The binder covers a largely helical surface of the SAV-6107-like HEPN domain-containing protein from Neomicrococcus. This surface runs along two neighboring helices, takes in the loop between them and extends to the N-terminal segment. All structures and binding effects here are computed rather than measured, so they may be mistaken.

Target sequence: MARGIFGTWRANRREAKELGNGVWRRAHDRYVRALDRFHQILEQEAFTEENAEFHNAMVSLANECVDVLPSVRAICVRAQELWPSEENNIPGPGVEIHRELSHTANDLAQAAQALAMAFLQKSSGVVVLDPQESAESGPAASVRRRVAAVTDGVERAEAKLAAVA

Starting binder, a 79-residue minibinder: MTEIELIQKLWWFSYALYRSVYASKKQLKELIKLYPEVSSFSDTKNPAIRKGKAQAADRAIRVIKMARDNDDDDDDDDD

A model of the two together, with the target as the first chain:
């Protein structure tokens, strides 16, 4: 059961107050904006009988990225406790953690871009002319790789936080 | 509006309310009205459409419960 989603809602209100007004809030907000963009692209593209299987797979990936948000937020809250930031400064021990979070948000933004490209290719009906390309290089695979990179990036940020906290 | 469009709209509204930043009593009332409309098409024979409906319904139910549990509503009309 996805009981964690309900707990996430309550935690989000409290954790938003704990993020401060510096780099950790902005890192959190960058992930949220990329998450919003991914969802906006799905909402803008028609869900149809023809694309339902692809659309469902992308919704499943969106849900994975939503499930990552509590971890991103927890990292940012903890980092704000350890290395408070008010503006643009990143305290030395936190630099690597902030870098991993920035890469993670960028990977999610790239996943959203790949999703937009995938819908454009499907709507055009153009067949790929290179029959030797593997199915793993298709539009769905590109989105999956970026979403997997999101999960990997958060795990690296968590590991770096644990090493210095 | 078609069943397919309703499924997508339900999922989108559920995401917006999940974020809580955009939640409002008006949006919650819209979600509560929309959920039964989607559920009334439960007999579609297309498996992919049925899966899309199930994903949207599951998110919507969880969000409705979270919103009602977290709302400091002064309404004393208990069920």
């Amino acid at each position: 059961m996805a009981r964690g989603i309900f707990g996430t809602w309550r935690a989000n209100r409290r954790e938003a107050k704990e993020l401060g007004n510096g780099v950790w809030r902005r890192a959190h907000d960058r992930y949220v904006r990329a998450l919003d963009r991914f969802h906006q692209i799905l909402e803008q593209e028609a869900f149809t009988e023809e694309n339902a299987e692809f659309h469902n797979a992308m919704v499943s990936l969106a849900n994975e990225c939503v499930d990552v948000l509590p971890s991103v937020r927890a990292i940012c809250v903890r980092a704000q406790e350890l290395w408070p930031s008010e503006e643009n400064n990143i305290p030395g021990p936190g630099v690597e953690i902030h870098r991993e979070l920035s890469h993670t948000a960028n990977d999610l933004a790239q996943a959203a871009q790949a999703l937009a490209m995938a819908f454009l290719q499907k709507s055009s009906g153009v067949v790929v002319l290179d029959p030797q390309e593997s199915a793993e290089s298709g539009p769905a695979a590109s989105v999956r790789r970026r979403v997997a990179a999101v999960t990997d990036g958060v795990e690296r940020a968590e590991a770096k936080l644990a090493a210095v906290a | 509006m078609t069943e397919i469009e309703l499924i997508q709209k339900l999922w989108w509204f559920s995401y917006a309310l999940y974020r809580s930043v955009y939640a409002s009593k008006k949006q919650l009332k819209e979600l509560i009205k929309l959920y039964p409309e989607v559920s009334s098409f439960s007999d579609t024979k297309n498996p992919a459409i049925r899966k899309g409906k199930a994903q949207a319904a599951d998110r919507a139910i969880r969000v409705i419960k979270m919103a009602r549990d977290n709302d400091d509503d002064d309404d004393d009309d208990d069920d």

The binder's first helix lays W11, W12, Y15 and R19 along the target helix that carries D36, H39 and E43, while its I4, I7 and Q8 meet the target loop around F47. Its third helix reaches target N56, V59, N63 and W9. Mutations always refer to the binder. Each variant is built on and compared with the template, the best design so far, which is initially the starting binder.

W12→F changes a first-helix tryptophan that lies against target H39, Q40 and E43. The predicted outcome for engagement of the target is an improvement, and F12 enters the template. The phenyl ring keeps E43, gives up H39 and Q40, and reaches target L42. A smaller ring probably settles more easily against this leucine than the broad indole does.

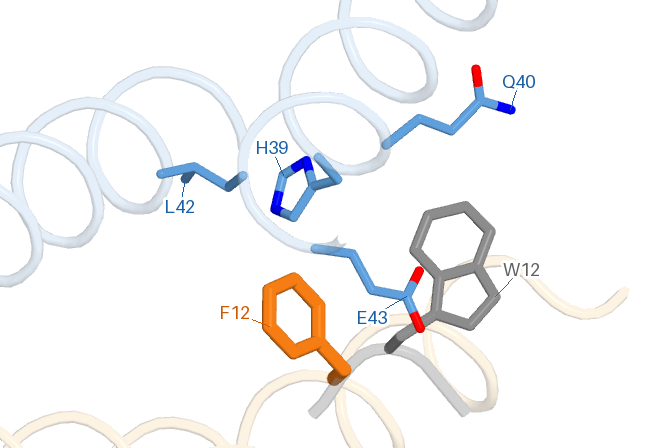
W12→F beside target H39, Q40, L42 and E43, with the old side chain in gray, the new one in orange and target residues in blue. The close-ups each come from a single predicted structure, whose polar contacts are dashed; the text follows the consensus of the predictions, so the two can differ.

S24→M replaces a serine in the loop after the first helix, where it has no lasting contact with the target. Relative to the template, the mutation makes the predicted interaction much weaker, and it is dropped. No reliable bound arrangement emerges, so contacts cannot explain the loss. One possibility is that the small, polar serine helps shape the turn into the second helix.

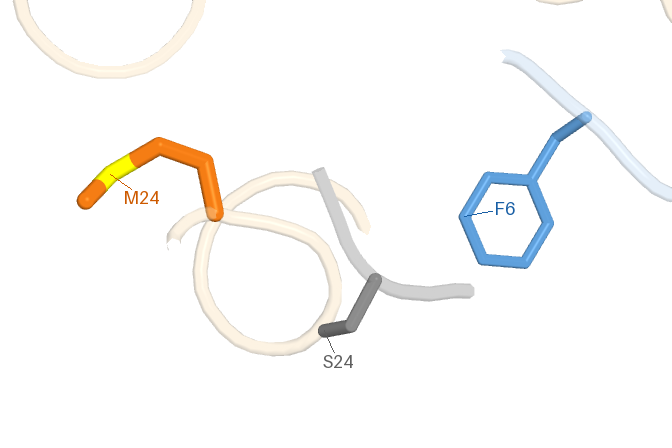
S24→M near target F6, with the variant overlaid on the template's pose.

W11→V/S24→K alters the same loop serine together with a tryptophan that rests on target H39, L42, V59 and A62. Binding-wise, this variant is predicted to be severely impaired, and the template stands. Its placement on the target is again uncertain. Valine can hardly fill the space of an indole, but position 24 has already proved sensitive, so either mutation could be responsible.

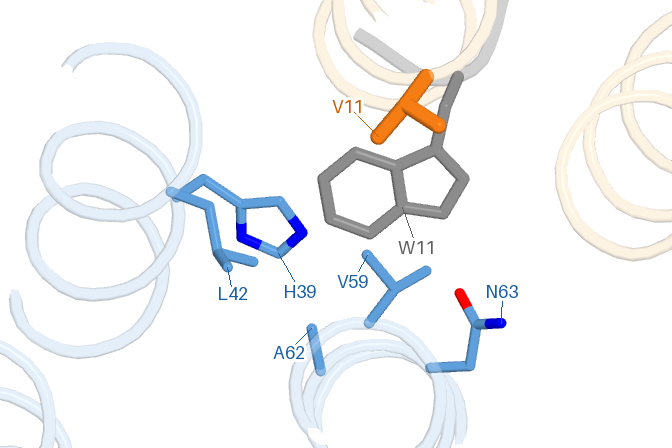
W11→V with target H39, L42, V59, A62 and N63.

Y15→F removes the hydroxyl from a first-helix tyrosine that packs against target L35, D36, H39 and V66 and hydrogen bonds to both the side chain and backbone of D36. Grafting it onto the template loosens the modelled grip on the target, so Y15 stays. The ring still touches L35, H39 and V66, but the links to D36 disappear and the binder shifts. A new salt bridge from binder R59 to target D67 does not make up the difference. The hydroxyl likely fixes the ring in place by pairing with the aspartate.

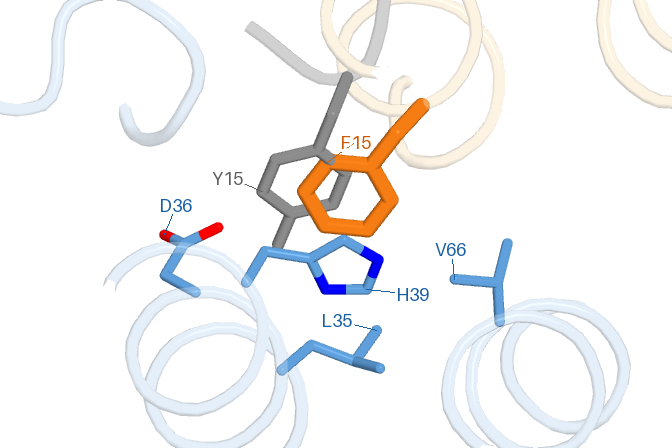
Y15→F among target L35, D36, H39 and V66.

D77→Y puts an aromatic ring in the binder's acidic tail, at a position with no persistent target contact. It renders the binder neither more nor less potent in the prediction and is not kept. The tyrosine finds no steady partner either, as might be expected in a tail that is probably flexible.

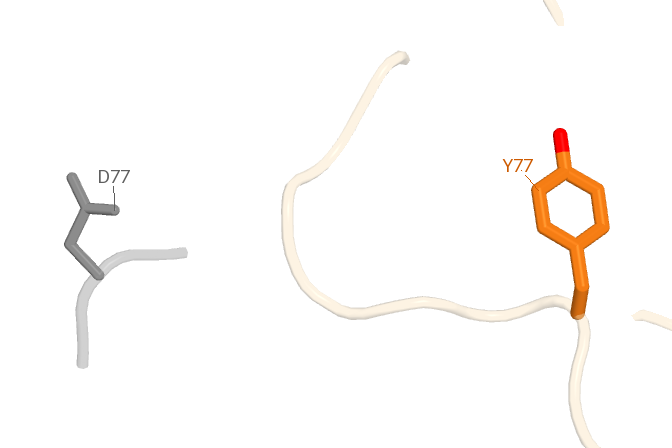
D77→Y, with the template overlaid on the variant's pose and no target residue close enough to draw.

K25→E/N46→Q reverses a charge in the second helix, out of steady contact with the target, and lengthens a loop asparagine that only grazes target E49. The computed outcome for target engagement is a large loss, and both mutations are discarded. E25 remains without a partner, and Q46 still just brushes E49. Elsewhere, binder I4 picks up target T48, but binder K51 and Q55 lose their hold on target N56, and binder Y15 loses its bond to the backbone of target D36. The effect seems indirect and cannot be assigned to either mutation.

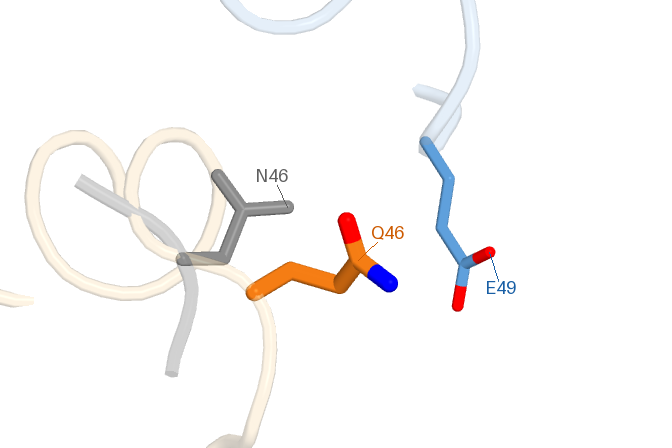
N46→Q next to target E49.

R19→Y replaces a first-helix arginine that lies on target V32 and D36 and forms a salt bridge with the latter. Compared with the template, the interaction is predicted to be weaker, and R19 is retained. The tyrosine touches target L69 instead, and the binder moves. Binder R59 gains a salt bridge to target D67, while binder Y15 no longer packs on target D36 and binder K51 leaves target N56. A neutral ring apparently cannot stand in for a positive charge beside D36.

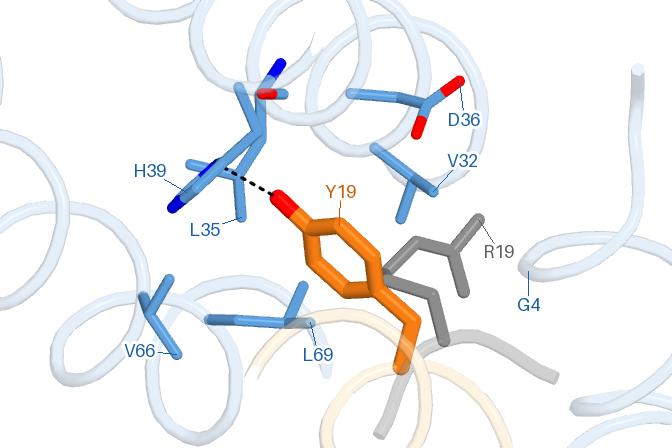
R19→Y with target V32, L35, D36, H39, V66 and L69.

I4→L moves the branch point of a side chain that sits on target F47, near the start of the first helix. The modelled binding of this variant is improved, and L4 joins F12 in the template. Leucine keeps F47 and adds target T48. Binder Q8 also gains a hydrogen bond to target H55, and binder A48 gains contact with target E53. Branching farther from the backbone may let leucine cover more of the target loop, and it generally suits a helix better than isoleucine.

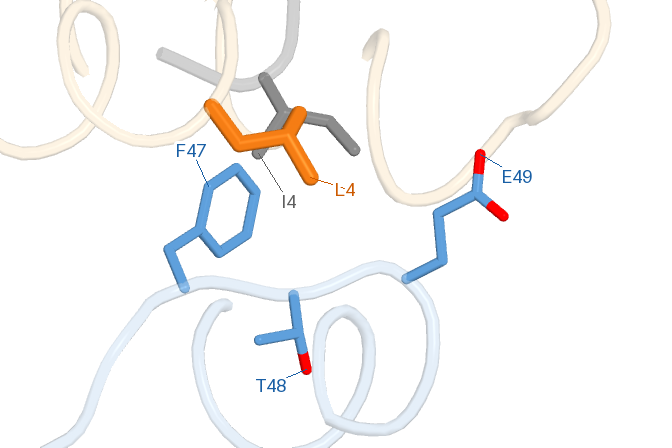
I4→L against target F47, T48 and E49.

W11→Y changes the tryptophan that spans target H39, L42, V59 and A62 and, in this template, hydrogen bonds to target N63. Grafted onto the template, it greatly loosens the predicted grip and is set aside. The tyrosine stays among the same residues but hydrogen bonds to H39, and the binder shifts. Binder Y18 and Y22 find new contacts, while binder L4 loses target T48, I7 loses target F47, and L17 loses its backbone bond to target W9. With its surroundings unchanged, the smaller ring seems unable to hold the helix in position.

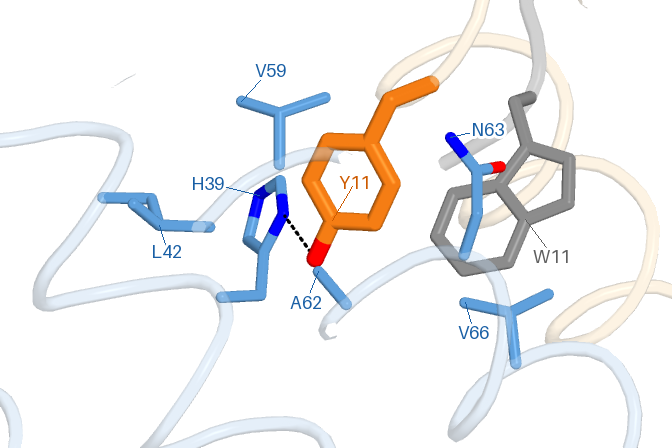
W11→Y among target H39, L42, V59, A62, N63 and V66, with the template overlaid on the variant's pose.

L17→I alters a first-helix residue whose link to the target is a backbone hydrogen bond with W9. The mutation is expected to render the binder less potent, so L17 remains. I17 has no steady target contact, and nearby binder S20 also loses its backbone bond to target W9. Hydrogen bonds rearrange farther away too, around binder Q8, W11 and R59. Branching next to the backbone may distort the end of the helix enough to spoil its fit with the tryptophan.

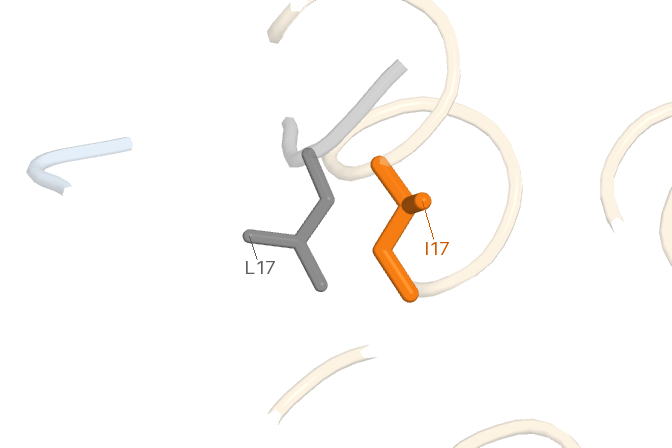
L17→I, with no target residue near enough to be shown.

A48→G strips the methyl group from a third-helix alanine that touches target A52 and E53 and hydrogen bonds through its backbone to target N56. For engagement of the target, the predicted result is a loss, and the template keeps A48. The backbone bond survives, but the packing on A52 and E53 goes, as do the contacts of binder V21 with target R13 and binder V63 with target W9. Glycine probably costs both a small packing surface and some helix stability.

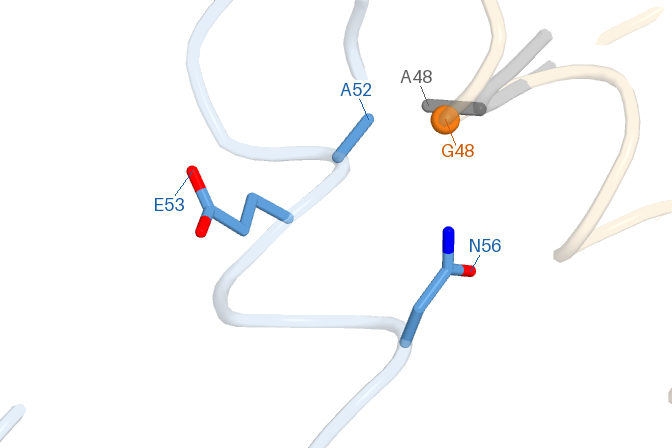
A48→G facing target A52, E53 and N56.

F12→Y adds a hydroxyl to the ring that now contacts target H39, L42 and E43. Relative to the template, the computed interaction is neither stronger nor weaker, and F12 stays. Tyrosine holds H39 and E43 but not L42. Binder Q8 trades its bond to target H55 for bonds to the backbone of target L42 and E43, and binder W11 loses its bond to target N63. These changes may roughly cancel. Since both single rings fare alike, ring size may matter more here than the L42 contact itself.

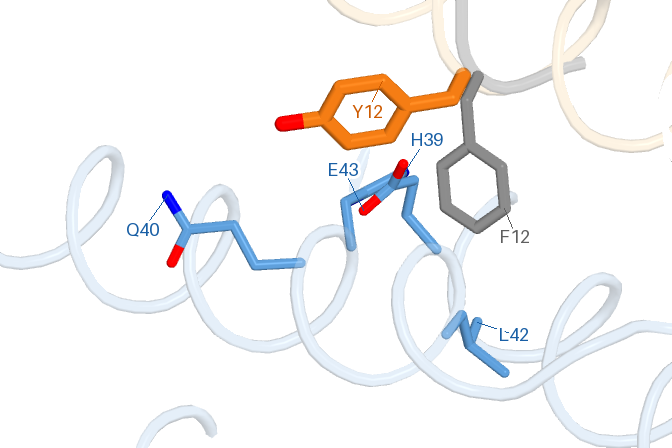
F12→Y beside target H39, Q40, L42 and E43.

Y15→T/I49→W shrinks the tyrosine that bonds to target D36 and lies on L35, H39 and V66, and enlarges a third-helix isoleucine that touches target F47 and E49. In terms of predicted binding, the variant is badly impaired and goes no further. It yields no dependable pose. Threonine is probably too short to do the tyrosine's work, and tryptophan may crowd the target loop, but the two effects cannot be separated.

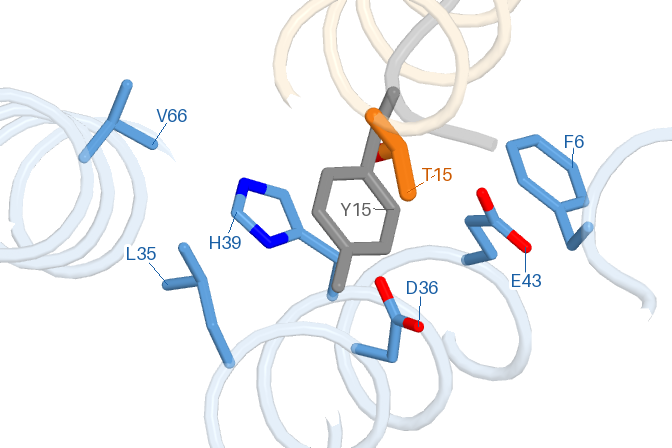
Y15→T with target F6, L35, D36, H39, E43 and V66.

A48→Y/N70→H changes both ends of the third helix: the alanine against target A52, E53 and N56, and an asparagine that touches and hydrogen bonds to target T8. Adding the pair to the template weakens the modelled grip, and neither is adopted. Y48 preserves the alanine's contacts, whereas H70 loses T8. That makes position 70 the more obvious suspect, although a cost from the bulky tyrosine is not excluded.

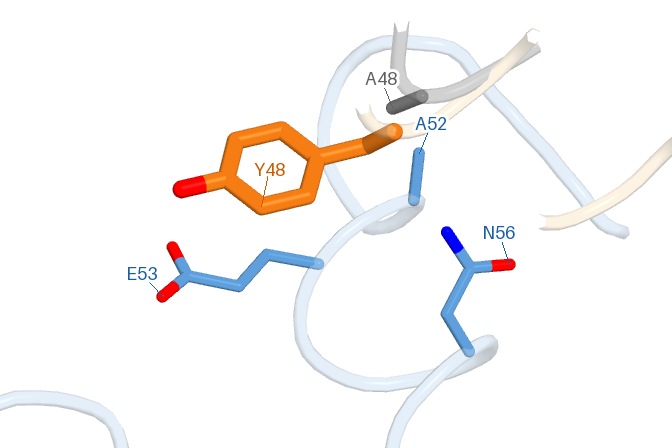
A48→Y facing target A52, E53 and N56.

R19→F/N70→Q replaces the arginine that lies on target V32 and pairs with D36, and lengthens the asparagine bonded to target T8. Together they render the binder far less potent in the prediction, and the template is unchanged. No trustworthy complex is available to inspect. Phenylalanine cannot form the salt bridge, in keeping with the loss seen for R19→Y, but the longer amide at position 70 may contribute as well.

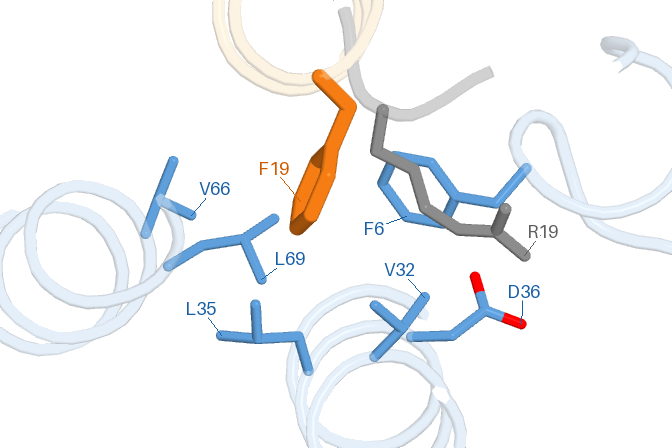
R19→F with target F6, V32, L35, D36, V66 and L69.

W11→Y/A16→R swaps the tryptophan that contacts target H39, L42, V59, A62 and N63, and puts a long, positive side chain in place of a first-helix alanine with no steady partner. The predicted outcome for target engagement is an improvement, and both mutations enter the template. R16 forms a salt bridge with target E43, while Y11 packs on target V59 and N63 and hydrogen bonds to N63. Binder V21 gains a backbone bond to target R13 and binder M66 reaches target T8, though binder Q8 exchanges target H55 for the backbone of E43.

W11→Y alone was strongly unfavorable on the same template, so R16 accounts for the difference between these two variants. Its salt bridge plausibly holds the helix where the tyrosine can bond to N63. Whether R16 would do as well alongside W11 is untested.

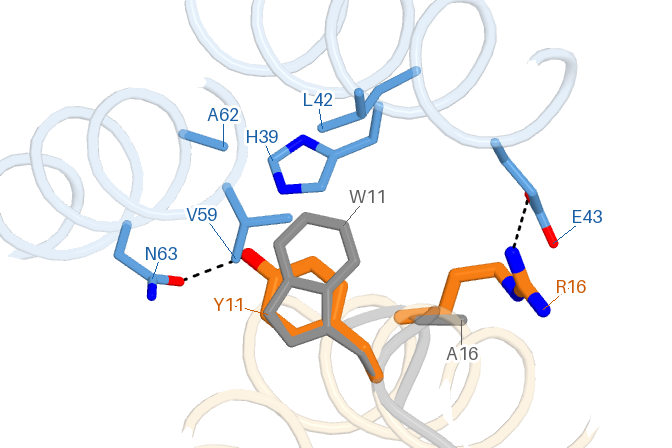
W11→Y/A16→R with target H39, L42, E43, V59, A62 and N63.

A48→N places a polar amide at the alanine that meets target A52, E53 and N56. Against the template, the interaction is predicted to be about as strong, and A48 is kept. Asparagine makes the same packing contacts and the same backbone bond. Binder Y11 gains target H39, while binder V21 loses target N12. A modest side chain appears sufficient here, with no evident benefit from the amide.

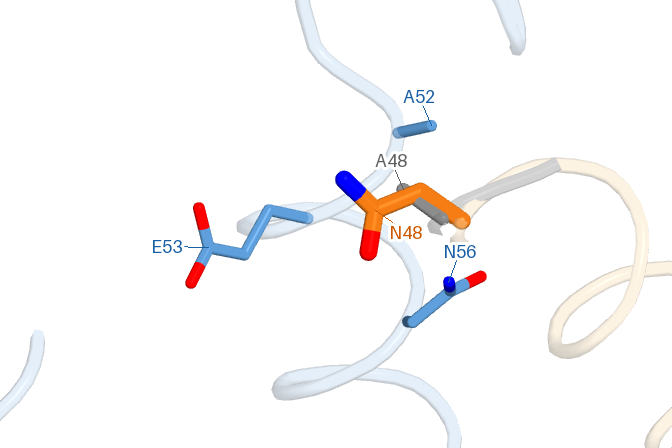
A48→N facing target A52, E53 and N56.

The best design overall carries I4→L/W11→Y/W12→F/A16→R. It is predicted to bind far better than the starting binder, and its interface is modelled with confidence.

Final sequence: MTELELIQKLYFFSYRLYRSVYASKKQLKELIKLYPEVSSFSDTKNPAIRKGKAQAADRAIRVIKMARDNDDDDDDDDD

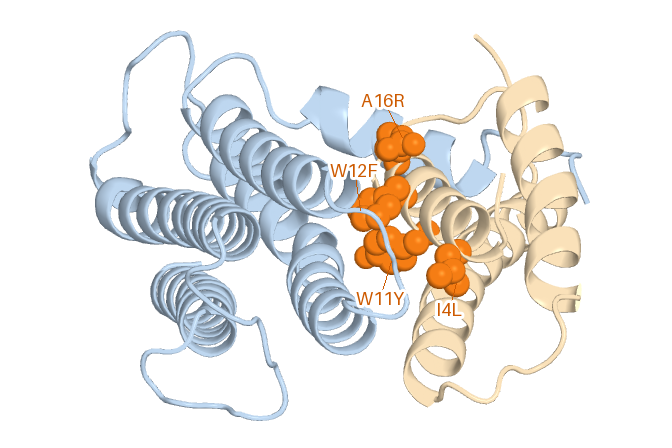
The whole final complex, with the target in pale blue, the binder in pale orange and side chains that differ from the start as orange spheres.

On this target, the predictions favor a first helix that combines aromatic packing with charges matched to the target's acidic residues. Binder Y15 supplies a ring for target L35, H39 and V66 and a hydroxyl for D36, while binder R19 and R16 pair with target D36 and E43. Binder position 12 prefers a single aromatic ring over target H39 and E43. Position 11 suits an aromatic that reaches target V59 and N63, with tyrosine favored only in the company of R16. At the target's F47 loop, binder position 4 does better with leucine than isoleucine, backed by I7, I49 and the hydrogen bonds of Q8. On the third helix, alanine or asparagine serves at position 48, and N70 appears worth keeping for target T8.

The predictions disfavor removing the hydroxyl at binder position 15, trading R19 for an aromatic, and placing isoleucine at 17 or glycine at 48. They also call for caution in and around the binder's loops, where S24→M and K25→E/N46→Q bring large computed losses although the original residues make little or no contact with the target.